# Reading a nanobody interface on 6-carboxy-5,6,7,8-tetrahydropterin synthase

The surface this nanobody covered on bacterial 6-carboxy-5,6,7,8-tetrahydropterin synthase was built from two strand segments, two loop segments and a little helix. Every structure and every effect on binding described here was computed, not measured.

Target sequence: MYEIFVKMHFSSAHRLISYNGECSKLHGHNWEVMVYARTSKLNEIGIALDFKEFKKSVKEEIDKFDHVYLNDLEDYKDMNPTAENIARVLYNTLSKKINTDDIKIHMVEIWESEKQGARYFE

Starting nanobody: QVQLQESGGGLVQPGGSLRLSCAASGSNVSDLSMGWYRQDPGKGRELVALIFIDDIIVYAGSVKGRFTISRDNAKNTVYLEMSSLKPEDTAVYYCNADEDEEISEEDQFWGQGTQVTVSS

Co-folded model of the target and the binder:
């Protein structure tokens, strides 16, 4: 089994809405994203997935969050844009974009800061 | 107490450009989270752009790629560069500031507003 990964960053703002409708303060983060994919197969030159193409596919999805107030995005209409939920949203969209019979997104990791983050995997 | 003075509004044709300025007094813009909101008559105020104390920048989806917020510490001023203006951008534009890294709706300071009208 081979695992490949890429690291990317985006900047955004969010606020968290409690179950009674109260909002936290609006604040910004520089988010770090790690995306992990797995396969048991390599191509004829020994590559699981071209990193340039992997980065491009991941960047296309991350750019939708970059420099955006996350709470306005459709993905976060019914959920708070927490690190946990951002990881799950990206896992789902990247799986639809990248998964094949042989290559599967394994995990998305989101760092809210240098000291704390969340992972989503199935 | 922080005071904000907006300028740069006016009438412009579709596709045109404007630069709004927000001059601050009573505090340094480097110590403030600042932003621009806009309001159509009879509607609520909506976020346009924010620049946080640590220089994180965010935009509303409707203006991303067309508007640019910036901070000039030497002039103690925040700018909104607006390009590719559309009739939908017609509104009163308000500058705001918050002394915290996190923005609270109760503790914000507001300018008087400047009218932007995009019409042929």
């Amino acid at each position: 089994m081979y695992e490949i990964f890429v690291k990317m960053h985006f900047s955004s703002a969010h606020r968290l809405i409690s179950y009674n409708g109260e909002c936290s303060k609006l604040h910004g983060h520089n988010w770090e994203v790690m995306v992990y994919a797995r396969t048991s197969k390599l191509n004829e030159i020994g590559i699981a997935l071209d990193f340039k193409e992997f980065k491009k596919s991941v960047k296309e999805e991350i750019d939708k969050f970059d420099h955006v107030y996350l709470n306005d995005l459709e993905d976060y209409k019914d959920m708070n844009p927490t690190a946990e939920n951002i990881a799950r949203v990206l896992y789902n969209t990247l799986s639809k974009k990248i998964n094949t019979d042989d290559i599967k997104i394994h995990m998305v990791e989101i760092w809210e800061s240098e000291k704390q983050g969340a992972r989503y995997f199935e | 107490q922080v005071q904000l003075q907006e300028s740069g509004g006016g009438l412009v044709q579709p596709g045109g450009s404007l630069r709004l300025s927000c001059a601050a007094s009573g505090s340094n813009v480097s110590d403030l989270s600042m932003g621009w909101y806009r309001q159509d008559p009879g509607k609520g105020r909506e976020l346009v752009a924010l620049i946080f104390i640590d220089d994180i920048i965010v935009y509303a989806g409707s203006v991303k790629g067309r508007f640019t917020i910036s901070r000039d510490n030497a002039k103690n001023t925040v700018y909104l560069e607006m390009s590719s203006l559309k009739p939908e951008d017609t509104a009163v534009y308000y500058c705001n500031a918050d002394e915290d890294e996190e923005i609270s709706e109760e503790d914000q300071f507001w300018g008087q507003g400047t009218q932007v009208t995009v019409s042929s």

Residues are numbered sequentially along each chain, not by an antibody scheme. The binder's CDR2 loop lay against the target's Ser12, Ala13, Leu26 to Asn30, His67 and Val68. Its CDR3 reached the target's Arg15 and Lys25 to His27, while its framework touched the target's Asp63, Asp66, Val68 and Tyr69. Each design was made by editing the best design so far, initially this nanobody.

## 1. Val58Ala+Asp98Ala

The Val58Ala+Asp98Ala variant was predicted to be a far better binder than the starting nanobody. In CDR2, Val58 had packed against the target's Ser12, Ala13, His67 and Val68, whereas alanine touched only Ala13 and Val68. Position 98, in CDR3, made no lasting target contact with either residue. A smaller side chain at 58 may have let the surfaces settle together, but the two effects could not be separated. Both edits were carried forward.

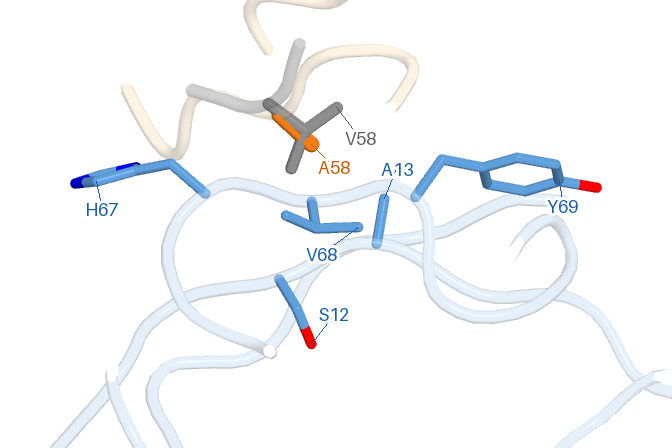
Val58Ala beside the target's Ser12, Ala13, His67, Val68 and Tyr69, with the old side chain gray, the new one orange and target residues blue. These views use one predicted model apiece and draw its polar contacts as dashes; a bond that most other predictions lack is treated as absent in the text.

## 2. Ser104Asp

In the predictions, the Ser104Asp mutant looked like a wash. Ser104, in CDR3, had rested against the target's Lys25, and aspartate kept that contact while adding a salt bridge. Such ion pairs often repay little more than the cost of shedding water, which may have been the case here. Serine stayed.

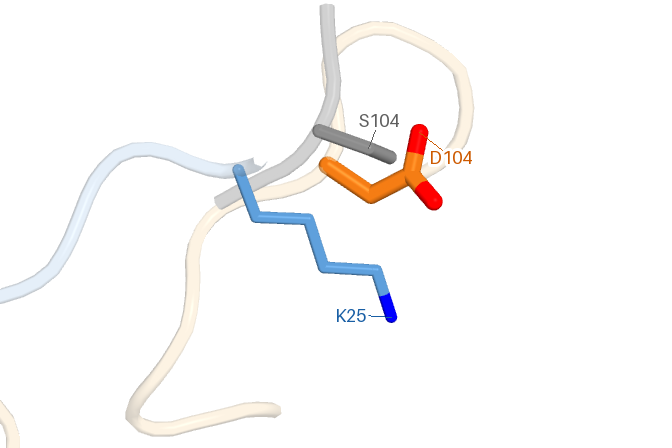
Ser104Asp next to the target's Lys25.

## 3. Phe52Gly+Ile103Tyr

Against the target, the Phe52Gly+Ile103Tyr variant performed far worse in the model than the best design so far. Phe52, in CDR2, had covered the target's Ala13, Leu26, His27 and Gly28. Ile103, in CDR3, had packed on that same Leu26 and shared a backbone hydrogen bond with it. The variant could not be placed reliably on the target. Losing one ring or making room for another could each have been responsible, and both edits were dropped.

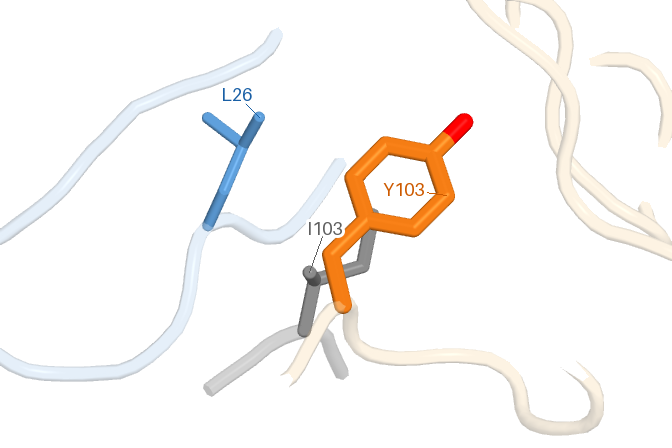
Ile103Tyr with the target's Leu26.

## 4. Asp55Gly

Variant Asp55Gly showed essentially no change in predicted affinity. Although position 55 lay in CDR2, neither aspartate nor glycine held a steady contact with the target, so its charge apparently mattered little. The edit was not kept.

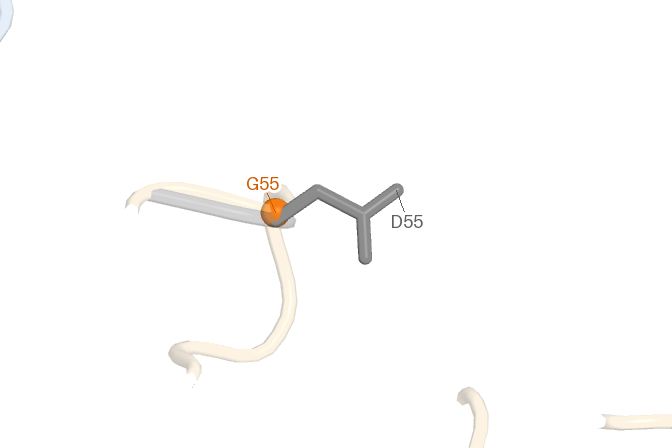
Asp55Gly, with no target residue near enough to draw.

## 5. Ile56Val+Tyr59His

The Ile56Val+Tyr59His variant was predicted to bind less well than the best design so far. Both edits fell in CDR2. Ile56 had spanned the target's Gly28, His29 and Asn30, and the shorter valine lost Asn30. His59 kept the tyrosine's backbone hydrogen bonds to the target's His67 and Tyr69, but traded packing on His67 for a hydrogen bond to its backbone. The binder's Gly61 also gained a backbone hydrogen bond to the target's Asp72. The new polar contacts seemed not to make up for the lost packing, and the pair was discarded.

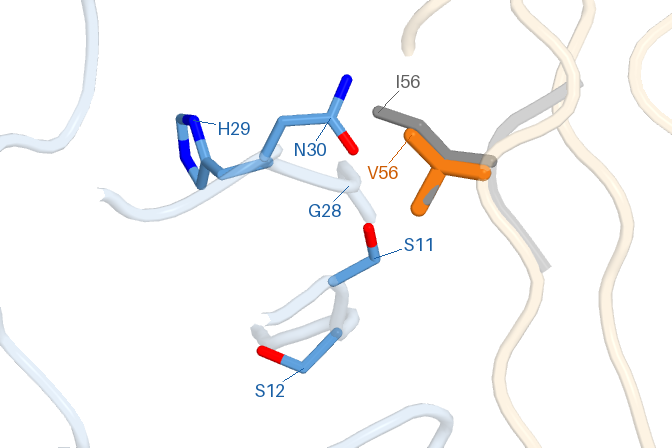
Ile56Val near the target's Ser11, Ser12, Gly28, His29 and Asn30.

## 6. Leu50Met

The Leu50Met mutant appeared, by computation, to be neither a gain nor a loss. Leu50, in CDR2, had packed against the target's Leu26, which methionine only grazed. The binder's Ala58 also lost touch with the target's Val68. Position 50 apparently tolerated a more flexible hydrophobic residue, but leucine was retained.

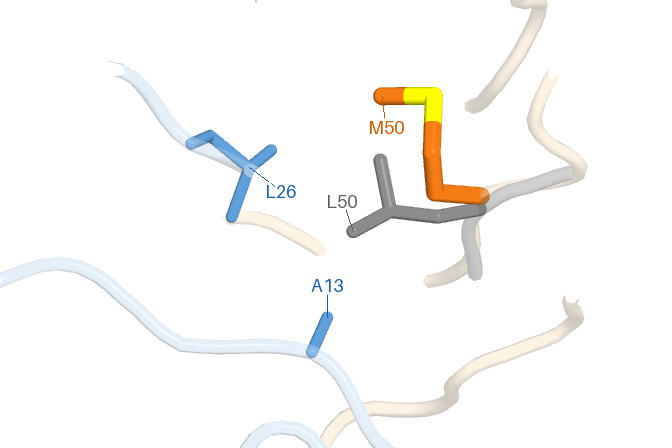
Leu50Met with the target's Ala13 and Leu26.

## 7. Ala58Val+Ile103Val

The Ala58Val+Ile103Val variant fared far worse in the predictions than the best design so far. Valine at 58 regained its contacts with the target's Ser12 and His67. Val103 kept the backbone hydrogen bond to the target's Leu26 but no longer packed on it, and the binder's Glu105 lost its salt bridge to the target's Arg15. The result fitted design 1 in suggesting that valine crowded position 58, though a loosened CDR3 could equally have explained it. Neither edit was kept.

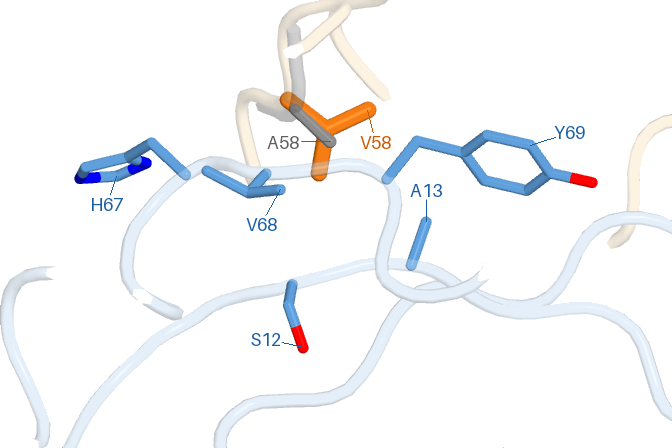
Ala58Val among the target's Ser12, Ala13, His67, Val68 and Tyr69.

## 8. Phe52Leu+Ser104Thr

Variant Phe52Leu+Ser104Thr registered a loss in predicted affinity. Where phenylalanine had lain across the target's Ala13 and Leu26 to Gly28, leucine merely brushed His27 and Gly28. Thr104 met the target's Lys25 as serine had. The missing flat ring was the likelier cause, although it was not tested alone, and the pair was set aside.

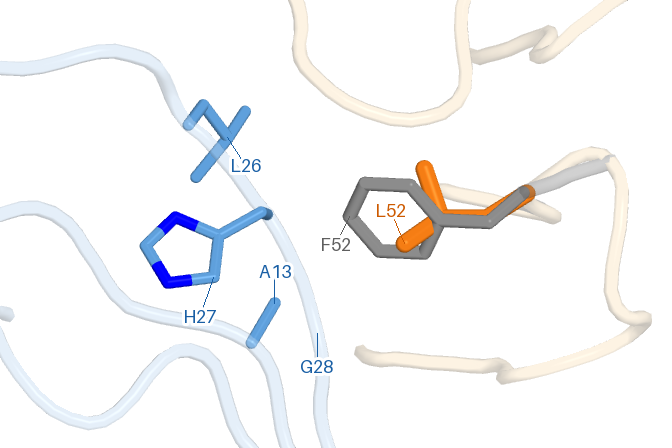
Phe52Leu beside the target's Ala13, Leu26, His27 and Gly28.

## 9. Tyr59Ser

The Tyr59Ser variant was modelled as a worse binder than the best design so far. Like histidine in design 5, serine preserved the backbone pairing with the target's His67 and Tyr69 and added a hydrogen bond to the His67 backbone, but did not pack on that residue. The tyrosine's packing therefore seemed worth more than the extra bond, and Tyr59 stayed.

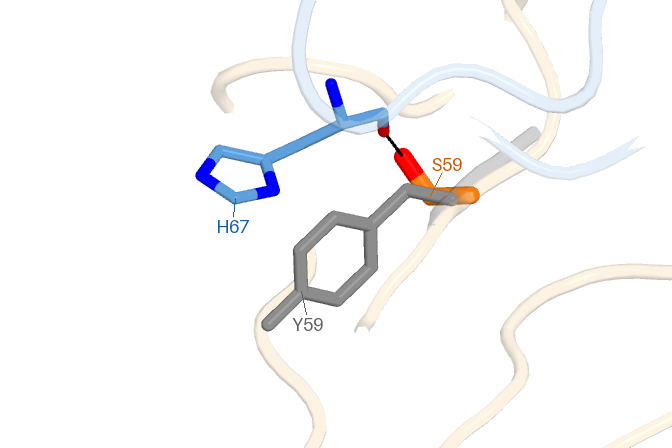
Tyr59Ser next to the target's His67.

## 10. Ala58Asp

On predicted binding, the Ala58Asp mutant looked like a long step backward. Alanine had nestled against the target's Ala13 and Val68, and with aspartate no trustworthy binding arrangement emerged. Burying a larger, charged group between nonpolar neighbors was probably too costly. The edit was rejected.

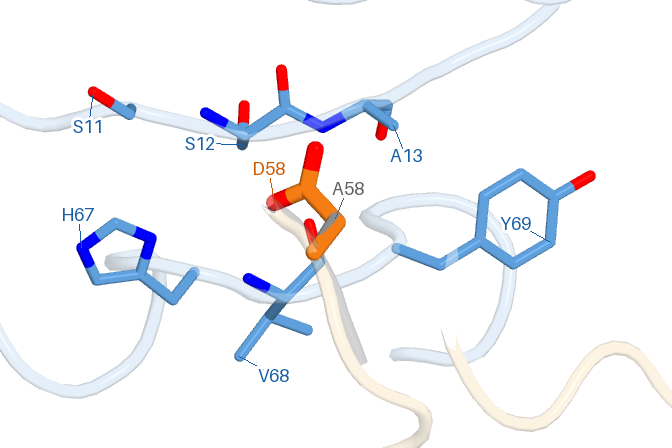
Ala58Asp, laid onto the earlier design's pose, among the target's Ser11, Ser12, Ala13, His67, Val68 and Tyr69.

## 11. Phe52Tyr

Against the target, the Phe52Tyr variant was computed to perform far worse than the best design so far. Tyrosine still packed on the target's Ala13, His27 and Gly28, but replaced packing on Leu26 with a hydrogen bond to its backbone. The binder's Ala58 lost the target's Val68, while the bond from Gly61 to the target's Asp72 reappeared. Accommodating the hydroxyl may have shifted a closely fitted loop. Phenylalanine was retained.

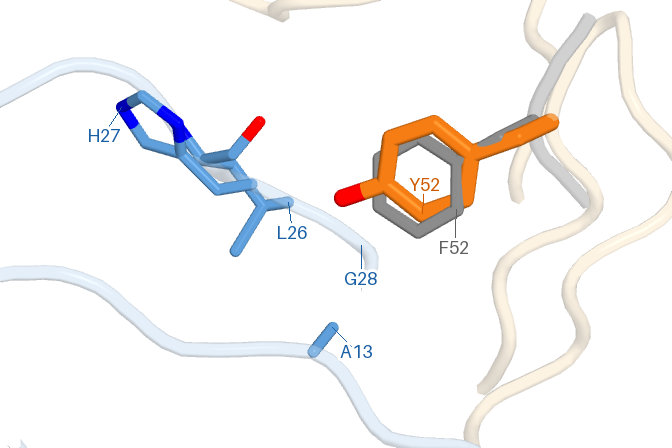
Phe52Tyr with the target's Ala13, Leu26, His27 and Gly28.

## 12. Ile56Ala

Variant Ile56Ala brought a large loss in predicted affinity. Like valine, alanine reached the target's Gly28 and His29 but not Asn30, and this time neighboring contacts rearranged. The binder's Asp54 gained a backbone hydrogen bond to that Asn30. Its Ile57 switched a backbone hydrogen bond from the target's His67 to Ser11, now packing on His67 instead, and its Ala58 lost the target's Val68. Isoleucine's bulk apparently helped to seat CDR2, and it stayed.

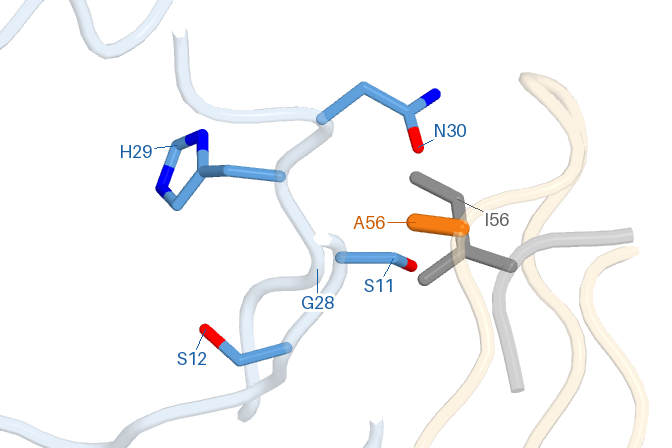
Ile56Ala near the target's Ser11, Ser12, Gly28, His29 and Asn30.

## 13. Ala58Ser

The Ala58Ser variant was expected to bind far more weakly than the best design so far. Serine kept the contact with the target's Ala13 but exchanged packing on Val68 for hydrogen bonds to the backbone of Val68 and Tyr69. Together with the aspartate result, this suggested that the site disfavored polar groups, even small ones that found partners. Alanine remained.

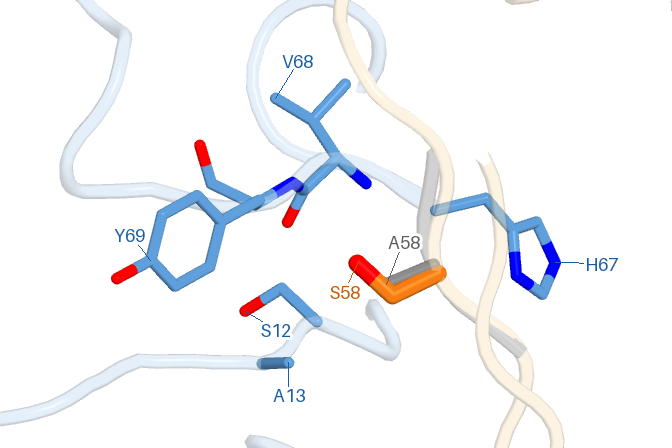
Ala58Ser among the target's Ser12, Ala13, His67, Val68 and Tyr69.

## 14. Gln108Ala

In the predictions, the Gln108Ala mutant looked like an improvement. Position 108, in CDR3, had no persistent target contact before or after. The bond from the binder's Gly61 to the target's Asp72 formed again, but it had also accompanied the losses in designs 5 and 11, so the contacts did not explain the gain. The edit was carried forward.

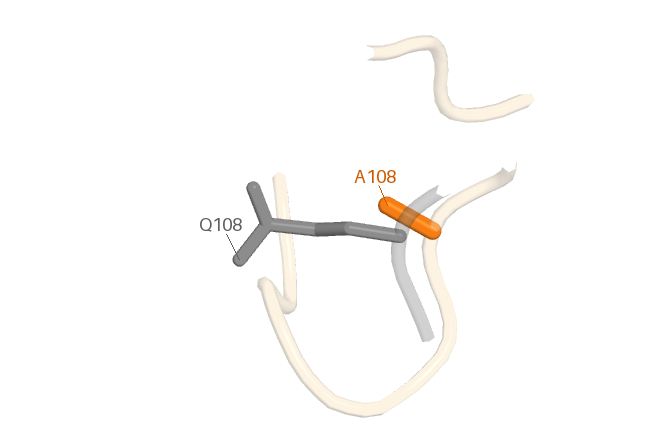
Gln108Ala, with no target residue close enough to show.

## 15. Phe52Gln+Ser104Leu

The Phe52Gln+Ser104Leu variant performed far worse in the model than the best design so far. Glutamine packed on the target's Gly28 and hydrogen-bonded to its backbone, but abandoned Ala13, Leu26 and His27. Leu104 still touched the target's Lys25. The binder's Leu47 gained packing on the target's Leu26 as Ile103 lost it, and Ala58 parted from the target's Val68. Removal of the ring was again the likelier, though unproven, cause. Both edits were dropped.

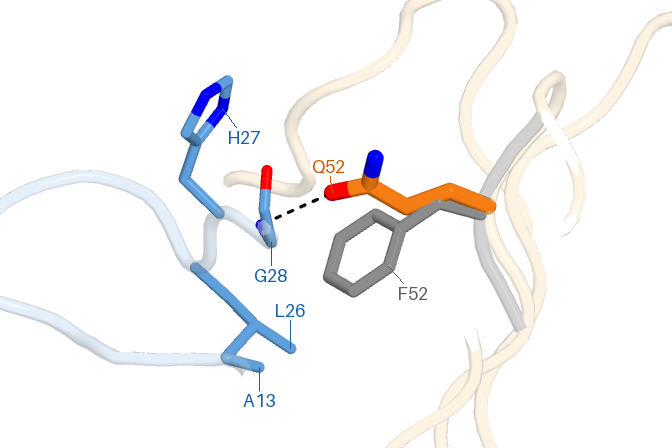
Phe52Gln beside the target's Ala13, Leu26, His27 and Gly28.

## What the predictions favored

The best overall was design 14, carrying Val58Ala+Asp98Ala+Gln108Ala. Its interface was modelled with confidence, and it was predicted to bind far better than the starting nanobody.

Final sequence: QVQLQESGGGLVQPGGSLRLSCAASGSNVSDLSMGWYRQDPGKGRELVALIFIDDIIAYAGSVKGRFTISRDNAKNTVYLEMSSLKPEDTAVYYCNAAEDEEISEEDAFWGQGTQVTVSS

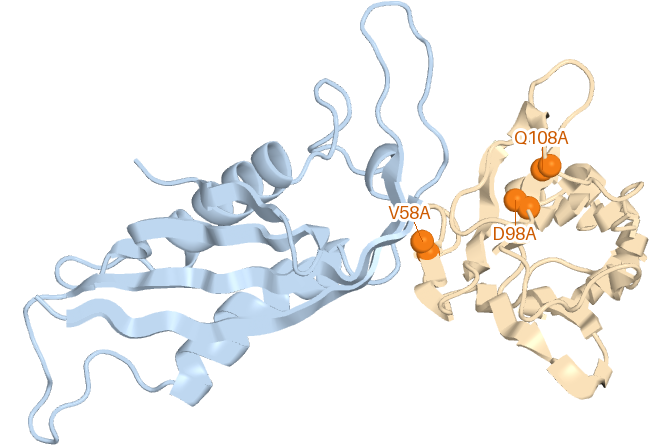
The final complex, with the target pale blue, the binder pale orange and the side chains changed from the start as orange spheres.

The predictions favored closely fitted nonpolar side chains in the binder's CDR2: an unsubstituted phenyl ring at 52 over the target's Ala13 and Leu26 to Gly28, isoleucine at 56 reaching the target's Asn30, and a small alanine at 58 against the target's Ala13 and Val68. At 59 they preferred tyrosine, combining backbone pairing with packing on the target's His67.

In CDR3, the favored design retained Ile103 on the target's Leu26 and Glu105 paired with the target's Arg15, though neither was tested alone. It also had alanines at the noncontacting positions 98 and 108, with a predicted benefit isolated only for 108. The binder's positions 50, 55 and 104 each tolerated a substitution without gain.

The changes to avoid, by these predictions, were trimming the binder's Ile56, adding polarity at 52 or 58, and giving up packing for a hydrogen bond.